# Nanobody replacements against an Acinetobacter alpha/beta hydrolase-fold protein

Target, an alpha/beta hydrolase-fold protein from Acinetobacter (possibly a single domain): MPFATAFRSLDYTPADLLTGKPAQDPRNPERMSGGSADFRNVILKDIAPWVEQNVKLDAQKRALWGHSYGGLFVLDSLLDGRYFRHFFAASPSLSWADERMMQKIRAVKLVKEPQKHLWLMEGDLLTHTGTQQSANFDANGINKNREILSIFDQQGIESKFLIYPNLKHGEVFKASLLDVLLNKLY

Starting nanobody, numbered sequentially like the target: QVQLQESGGGLVQAGGSLRLSCAASRSTISIYYMNWYRQPPGMQRELVATINIDGRTSYADSVKGRFTISRDRARNTVYLQMNSLKPEDTGVYYCNAEYYNRATGEVTFYWGQGTQVTVSS

Structure prediction before any mutation:
């Protein structure tokens, strides 16, 4: 059993909104989900202090990138508001668990300071041939990304949207990571 | 820069109709999508309708069959025809344009100031 796959479902996804606890992953029933708060605490309480004891970090450039379930972790960490200033959510799995992340975002009231920066990054292949007319009109989550940007714009998050033409969900991983490393952080 | 100006809002009784207009100040050659959003009282802004460059449309489930988005390219204007209005359609309606930079993939949003729609029971 690949340990990395099992931990992605648990560590990257937000808890059940009704119980506040981890539960079976509705998309992958053999795995647990909903442990993002605990994983974030490991990052903030253990890993980050260790790194900062050994190197000086620029507090204005602390960034978090994630793809798919990792994109959910990025968004959930933006809602938490601690430590990171730049958030790169690449093809986040917004349909997961009856749109749990969308429900969280619709309910949120964010603190404006310190200023946070969000990039939503998505491919448009499944919405495609230059149109969004298929039965899977929002299969890549373009309309969900529009809604997130509209909400965060009113809440003082500096938000941007980036579309990679003709890429499907999996292809956004490499394109977005390279774009962040080469073009967005420096 | 694209400047957007909404008009056509107002007070209407339930079951009535309104047509919103959104005039754009510049050519639409770089605009990828035109959208209508609404913000009900005390709630977050929500997407209502989209129209792309080639005229394909999409609608929120709550307005399908009652609302129609359309575009007049000659006048640089987008419309939202709202029929069979309900009290829950009350809110500020915002026009939105999306400029897509083909070189970078970046989408820039331009917002109108909004127009109030009030549907009385």
């Amino acid at each position: 059993m690949p340990f990395a796959t099992a931990f992605r479902s648990l560590d990257y996804t937000p808890a059940d909104l009704l119980t506040g606890k981890p539960a079976q992953d509705p998309r992958n029933p053999e795995r647990m989900s909903g442990g993002s708060a605990d994983f974030r605490n490991v990052i903030l309480k253990d890993i980050a202090p260790w790194v900062e004891q050994n190197v000086k970090l620029d507090a204005q450039k602390r960034a978090l990138w994630g793809h798919s379930y990792g994109g959910l972790f990025v968004l959930d960490s933006l809602l938490d508001g601690r430590y990171f200033r730049h958030f790169f959510a690449a093809s986040p799995s917004l349909s997961w668990a009856d749109e749990r992340m969308m429900q969280k975002i619709r309910a949120v009231k964010l603190v404006k300071e310190p200023q946070k920066h969000l990039w939503l990054m998505e491919g448009d292949l499944l919405t495609h041939t230059g149109t969004q007319q298929s039965a899977n009109f929002d299969a890549n989550g373009i309309n969900k990304n529009r809604e997130i940007l509209s909400i965060f714009d009113q809440q003082g998050i500096e938000s941007k949207f980036l579309i990679y033409p003709n890429l499907k969900h999996g292809e956004v991983f490499k394109a977005s990571l390279l774009d962040v490393l080469l073009n967005k952080l420096y | 820069q694209v400047q957007l100006q909404e008009s056509g809002g107002g007070l209407v009784q339930a079951g009535g109709s309104l047509r919103l207009s959104c005039a754009a100040s510049r050519s639409t050659i770089s605009i990828y999508y035109m959208n209508w959003y609404r913000q009900p009282p005390g709630m977050q802004r929500e997407l209502v309708a989209t129209i792309n460059i080639d005229g394909r449309t999409s609608y929120a489930d709550s307005v399908k069959g009652r609302f129609t988005i359309s575009r007049d390219r000659a006048r640089n204007t987008v419309y939202l025809q709202m029929n069979s209005l309900k009290p829950e359609d009350t809110g500020v309606y915002y026009c939105n344009a999306e400029y897509y930079n083909r070189a970078t993939g970046e989408v820039t949003f331009y917002w109108g100031q909004g127009t109030q729609v009030t549907v009385s029971s």

All structures here are computer models, and every effect on binding is predicted from them, not measured.

## Candidate 1: Asn35→Arg/Thr104→Arg/Gly105→Pro

These replacements are expected to reduce affinity sharply relative to the starting design, and no reliable pose emerges. Binder Asn35 in CDR1 and Thr104 in CDR3 only graze the target, but Gly105 forms a backbone hydrogen bond with Ile163 on a target strand. Proline lacks an amide hydrogen and restricts the backbone, so it may disrupt that pairing, although the new arginines could also be responsible.

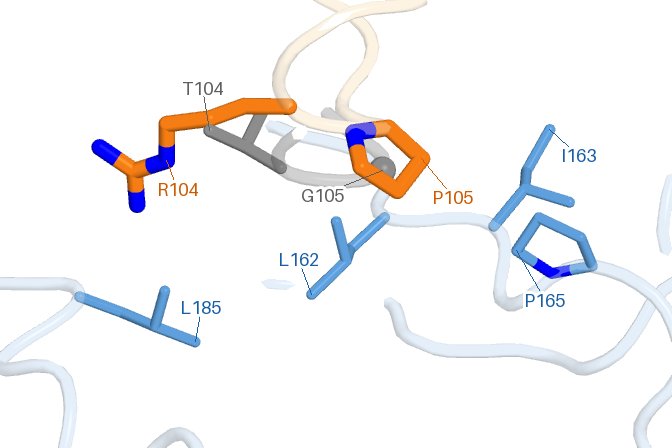
Gly105→Pro and Thr104→Arg near target Leu162, Ile163 and Pro165, with old side chains gray, new ones orange and target residues blue. Dashes in these pictures mark polar contacts in a single prediction; the text counts only contacts that most of the models share.

## Candidate 2: Tyr100→Val

Computed binding goes down steeply with Tyr100→Val. In the working design, still the starting sequence, this CDR3 tyrosine packs against target Ile163 and hydrogen-bonds to its backbone. Valine is short and has no hydroxyl, so it probably cannot supply either contact, though the candidate has no dependable pose to confirm this.

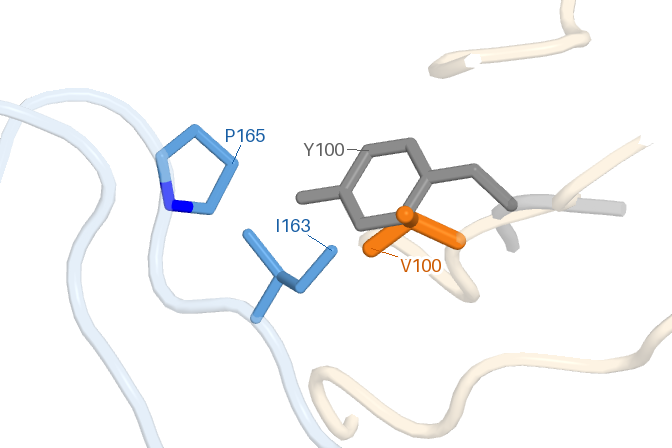
Tyr100→Val beside target Ile163 and Pro165.

## Candidate 3: Tyr100→Leu/Ala103→Asp/Phe109→Gly

This CDR3 combination ranks far lower, with no settled pose. Binder Ala103 has no steady contact to lose, whereas Phe109 rests on target Leu149 and Phe161. Glycine removes that hydrophobic cover just as leucine removes the hydroxyl at position 100. The cost cannot be assigned to any one replacement.

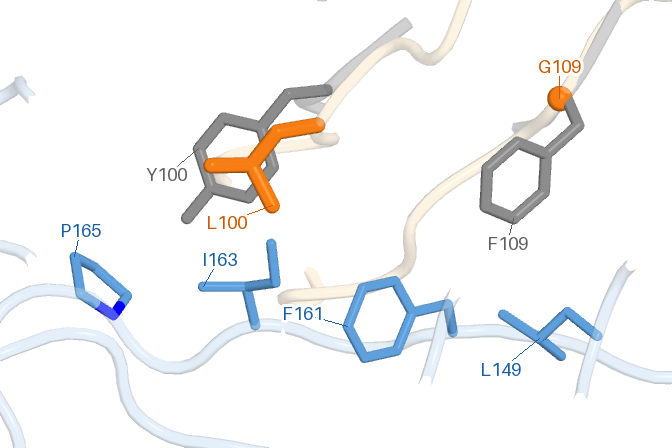
Tyr100→Leu and Phe109→Gly overlaid on the working design's pose, with target Leu149, Phe161, Ile163 and Pro165.

## Candidate 4: Glu98→Ser

With Glu98→Ser, predicted binding is greatly reduced. The CDR3 glutamate packs against Arg146 on a target helix and forms a salt bridge with it. Serine has neither the charge nor the reach, and the absence of a confident pose suggests that this pairing anchors the nanobody.

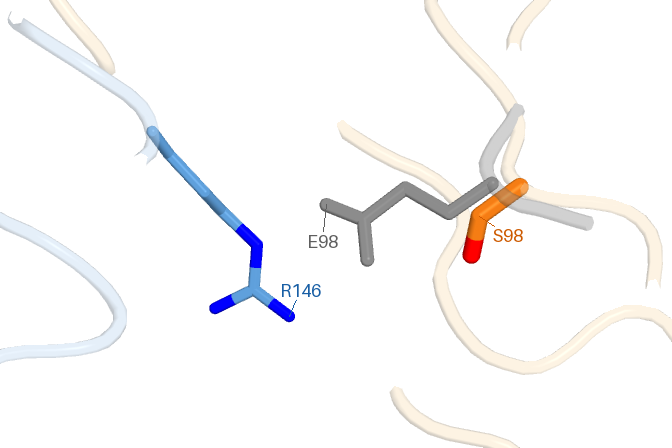
Glu98→Ser overlaid on the working design's pose, facing target Arg146.

## Candidate 5: Tyr32→Phe/Asn52→Asp/Glu98→Thr

Together these are expected to reduce affinity severely, and the complex is not modelled with confidence. Binder Tyr32 in CDR1 only brushes target Asp124, and Asn52 in CDR2 makes no lasting contact. Threonine at 98 cannot form the salt bridge to target Arg146, making it the likeliest cause given the serine result.

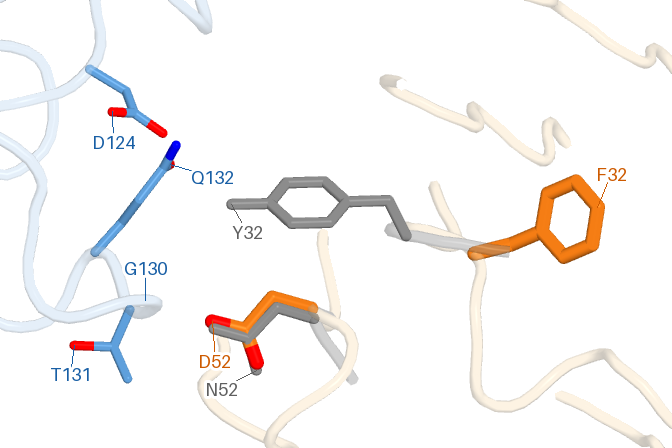
Asn52→Asp and Tyr32→Phe overlaid on the working design's pose, near target Asp124, Gly130, Thr131 and Gln132.

## Candidate 6: Glu98→Asp

Glu98→Asp also ranks far lower and yields no trustworthy pose. Aspartate keeps the negative charge but is one methylene shorter. Charge alone therefore seems insufficient: the binder apparently needs glutamate's length to meet target Arg146.

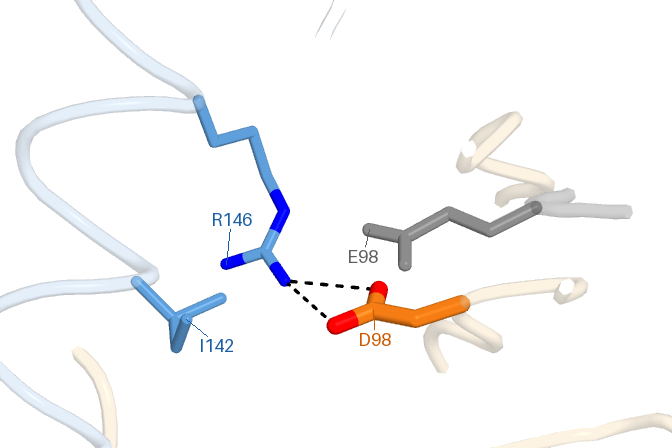
Glu98→Asp near target Ile142 and Arg146.

## Candidate 7: Asn35→Asp/Tyr100→Ile/Phe109→Gly

Computed binding falls a long way for this set, again without a reliable pose. The binder gives up the Tyr100 hydrogen bond to target Ile163 and the Phe109 ring against target Leu149 and Phe161. It also gains a charge at position 35, on the fringe of target Arg146. These effects cannot be separated.

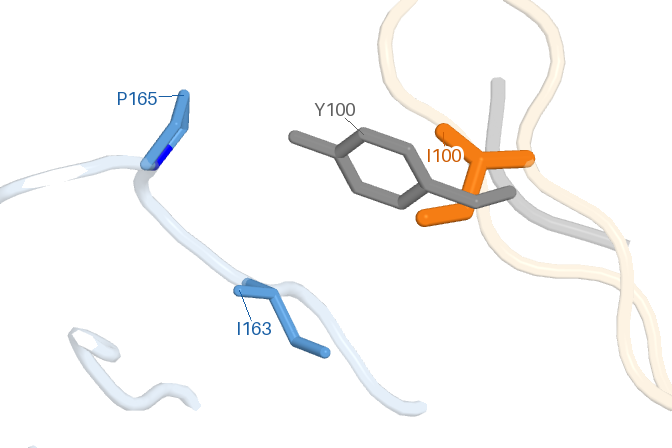
Tyr100→Ile overlaid on the working design's pose, beside target Ile163 and Pro165.

## Candidate 8: Ser58→Thr

Ser58→Thr is expected to enhance affinity. The CDR2 serine makes only glancing contact with Asn143 on a target helix, while threonine hydrogen-bonds to it. The added methyl group may help hold the hydroxyl in a useful orientation. Thr58 enters the working design.

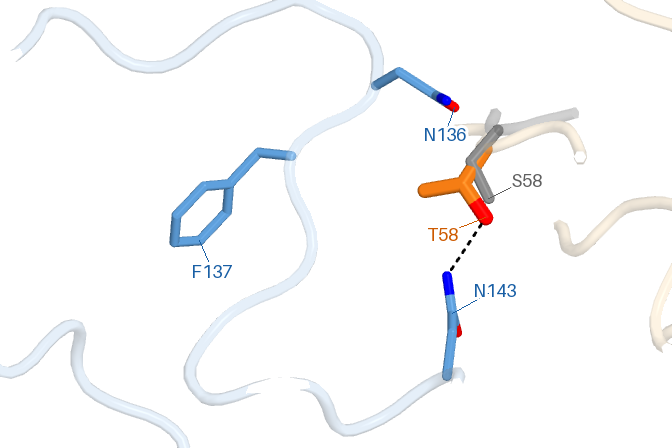
Ser58→Thr among target Asn136, Phe137 and Asn143.

## Candidate 9: Thr58→Ser/Ala103→Asp/Phe109→Arg

Predicted binding is much reduced against the Thr58 working design. Binder Ser58 keeps the hydrogen bond to target Asn143 here, so that bond does not require threonine, and Asp103 finds no steady partner. Arg109 leaves target Phe161 but still packs against Leu149, adding a salt bridge to Asp153 and a hydrogen bond to the Ser159 backbone.

Meanwhile, binder framework Arg45 loses its own salt bridge to target Asp153 and its hydrogen bond to the Ser150 backbone. The arginines may compete, but the contacts do not clearly explain so large a drop.

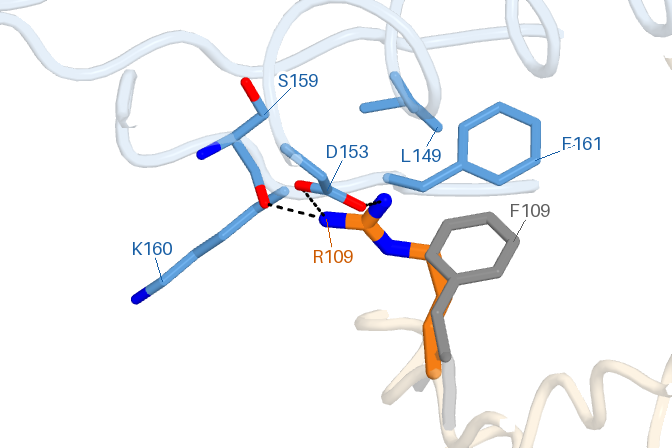
Phe109→Arg with target Leu149, Asp153, Ser159, Lys160 and Phe161.

## Candidate 10: Thr50→Ile

The Thr50→Ile candidate ranks lower. This CDR2 threonine lies at the edge of contact with target Asn143, whereas isoleucine packs against target Arg146. Binder Leu47 loses its packing on that arginine, Thr58 its hydrogen bond to target Asn143, and Arg56 its contact with target Phe137. The bulkier side chain seems to gain its contact at its neighbors' expense.

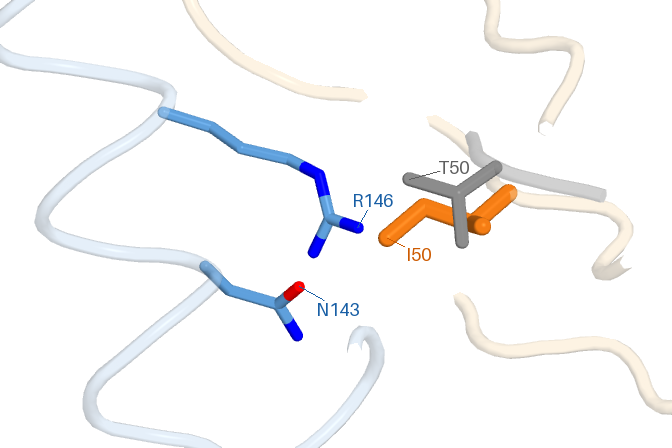
Thr50→Ile beside target Asn143 and Arg146.

## Candidate 11: Gly105→Asn

Computed binding goes up with Gly105→Asn. The backbone hydrogen bond to target Ile163 survives, and the new side chain packs against target Tyr164. Elsewhere, binder Tyr32 gains a hydrogen bond to target Asp124 and the framework adds polar contacts, although binder Glu106 leaves target Trp119. Asparagine plausibly helps by extending the contact along the strand without disturbing the pairing. The working design now carries Thr58 and Asn105.

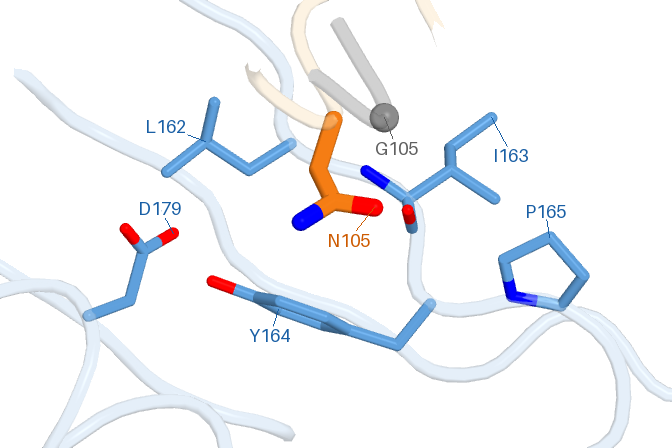
Gly105→Asn near target Leu162, Ile163, Tyr164, Pro165 and Asp179.

## Candidate 12: Thr50→Ser

Thr50→Ser is expected to reduce affinity substantially. Local contacts hardly explain this, since serine merely skims target Asn143 and Arg146. The losses lie in the binder framework, where Tyr37 leaves target Ser150, and Gln39 and Gln44 lose hydrogen bonds to target Gln154 and the Arg106 backbone. With both a larger and a smaller residue faring worse, threonine may be the right size to support this face of the nanobody.

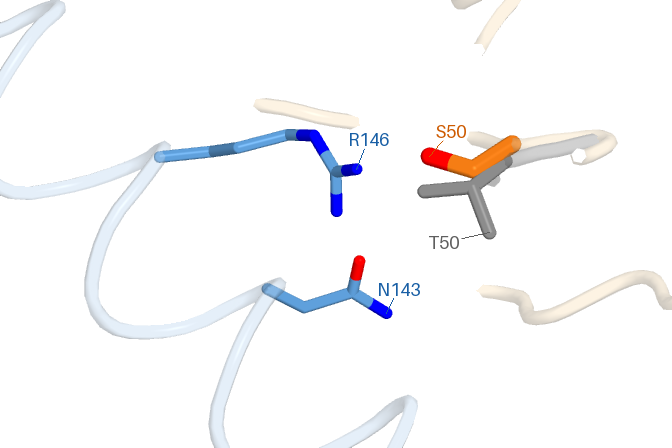
Thr50→Ser beside target Asn143 and Arg146.

## Candidate 13: Arg56→Ile/Tyr100→Leu/Phe109→Arg

Predicted binding is improved by this combination. In CDR2, Arg56 only skirts a target loop, while Ile56 packs against its Leu126, a good hydrophobic match. Binder Leu100 gives up the tyrosine's contacts with target Ile163 but stays against Pro165. Arg109 trades target Phe161 for the Asp153 salt bridge and Ser159 backbone hydrogen bond, retaining Leu149.

CDR1 also engages more closely, with Tyr32 packing on target Asp124 and Pro165 and Tyr33 on target Ile163, while several framework contacts disappear. Leu100 and Arg109 each appeared in much lower-ranked candidates, so their value may depend on context, and no single replacement can take the credit. All three join the working design.

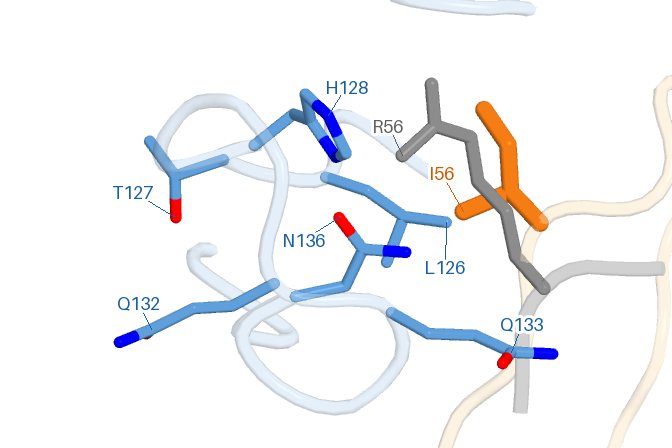
Arg56→Ile near target Leu126, Thr127, His128, Gln132, Gln133 and Asn136.

## Candidate 14: Arg109→Leu

Arg109→Leu leaves predicted binding essentially unchanged. Leucine has no steady target contact, so the Leu149 packing, Asp153 salt bridge and Ser159 hydrogen bond all vanish at little apparent cost. Those interactions may contribute little net energy, perhaps because the charged groups must shed water to form them. The working design keeps Arg109.

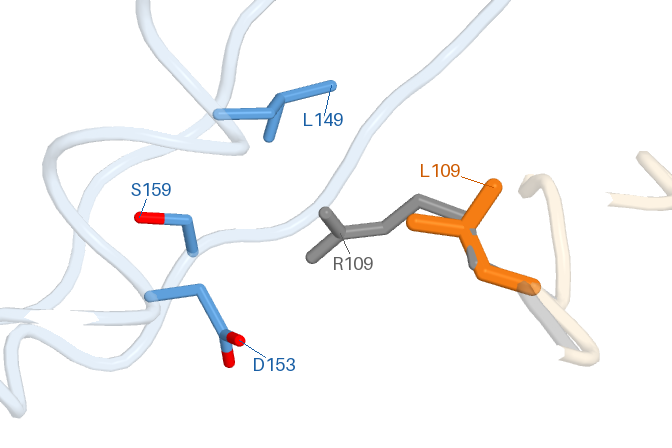
Arg109→Leu with target Leu149, Asp153 and Ser159.

## Candidate 15: Tyr32→Phe/Tyr33→His/Glu106→Leu

This candidate ranks about level with the working design, although its pose shifts. The binder loses the tyrosine hydrogen bonds to target Asp124: Phe32 has no steady contact, and His33 retains only packing on target Arg146. Binder Leu106 lies against target Lys160, where glutamate packed on Leu162 and formed a salt bridge with Lys184.

Other CDR3 contacts lapse too, while framework Tyr37 and Gln39 re-engage the target, which may compensate. The replacements are not carried forward.

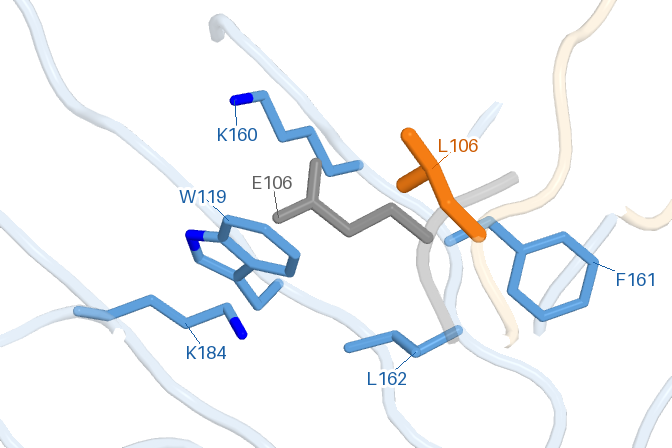
Glu106→Leu among target Trp119, Lys160, Phe161, Leu162 and Lys184.

## Candidate 16: Thr58→Met

Computed binding holds roughly steady with Thr58→Met. The hydrogen bond to target Asn143 gives way to packing against target Leu126, and binder Glu106 loses its packing on target Lys184. A long hydrophobic side chain can apparently substitute for the short polar one by reaching a different partner. Thr58 stays.

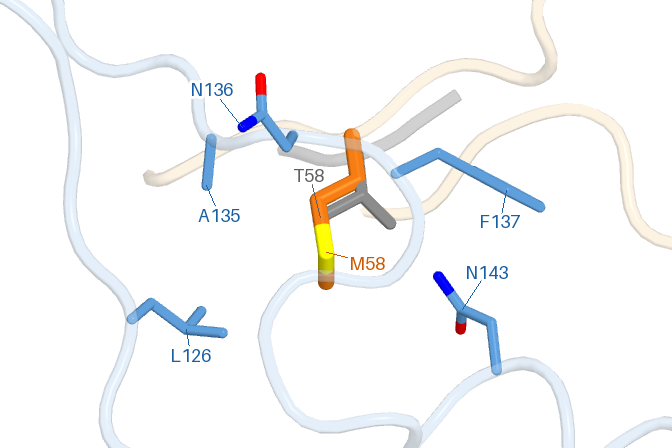
Thr58→Met near target Leu126, Ala135, Asn136, Phe137 and Asn143.

## Candidate 17: Tyr33→Arg/Leu100→Asp/Arg109→Trp

These replacements rank far lower, and no credible pose is found. Binder Tyr33 spans target Asp124, Arg146 and Ile163, so arginine there could bring like charges together. Asp100 puts a charge where leucine meets the nonpolar target Pro165, and Trp109 adds rigid bulk in place of the salt bridge to target Asp153. Any of these could contribute.

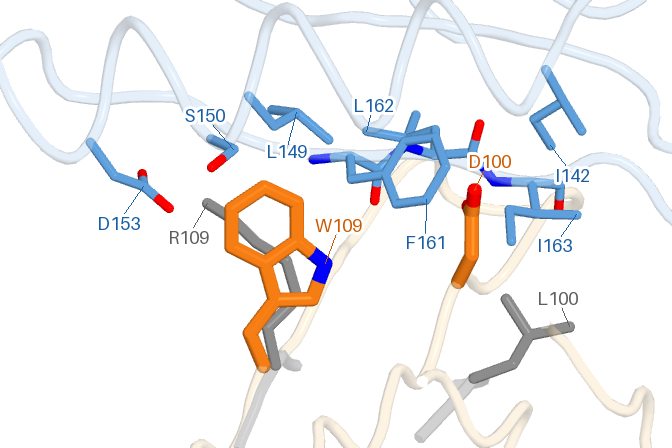
Arg109→Trp and Leu100→Asp overlaid on the working design's pose, with target Leu149, Asp153, Phe161 and Ile163.

## Candidate 18: Thr57→Ser

Predicted binding is effectively unchanged by Thr57→Ser. The CDR2 threonine lightly touches target Gln133 and Asn136, and serine just reaches Gln133. The methyl group seems to matter little at this peripheral site, and the working design retains Thr57.

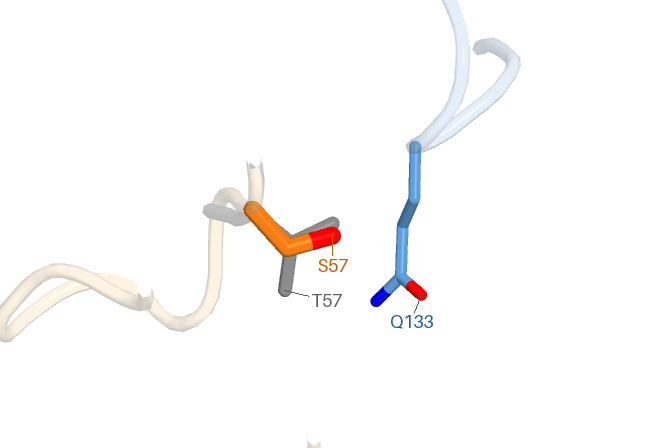
Thr57→Ser beside target Gln133.

## The final design

The best design overall is candidate 13, which carries Arg56→Ile/Ser58→Thr/Tyr100→Leu/Gly105→Asn/Phe109→Arg. It ranks far higher than the starting nanobody, and its interface is predicted with confidence.

Final sequence: QVQLQESGGGLVQAGGSLRLSCAASRSTISIYYMNWYRQPPGMQRELVATINIDGITTYADSVKGRFTISRDRARNTVYLQMNSLKPEDTGVYYCNAEYLNRATNEVTRYWGQGTQVTVSS

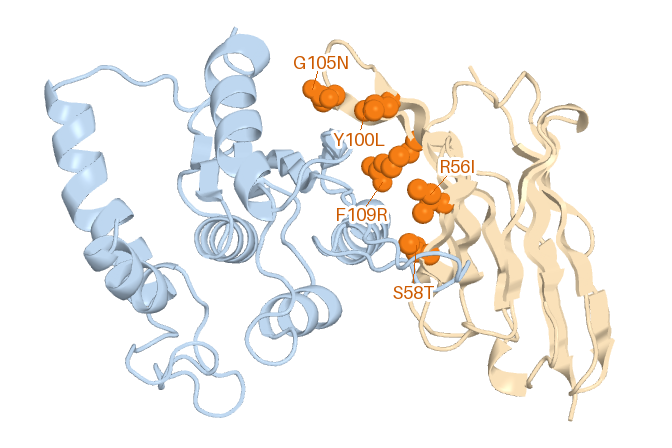
The final complex, with the target pale blue, the binder pale orange and side chains that differ from the start as orange spheres.

## What the predictions favor against this target

The clearest preference is for glutamate at binder position 98, opposite target Arg146; the shorter or neutral residues tried there all leave no reliable pose. The models also favor CDR3 lying along the target strand, with binder Val107 and Asn105 making backbone hydrogen bonds to Phe161 and Ile163. Val107 adds hydrophobic packing and Asn105 reaches target Tyr164, while proline at 105 is a likely hazard.

Around this core, the favored binder has hydrophobic Ile56 against target Leu126 and Leu100 against target Pro165, though both were adopted only in combination. Position 58 accepts threonine facing target Asn143 or methionine reaching Leu126, and position 109 accepts arginine or leucine. Binder Tyr32 and Tyr33 hydrogen-bond to target Asp124, and Glu106 pairs with target Lys184, but these can be exchanged together with little predicted change when the pose shifts.

The predictions argue against resizing binder Thr50, despite its sparse contacts, and against valine at 100. With less certainty, because they appear only in combinations, they also disfavor arginine at 33, isoleucine or aspartate at 100, and glycine or tryptophan at 109.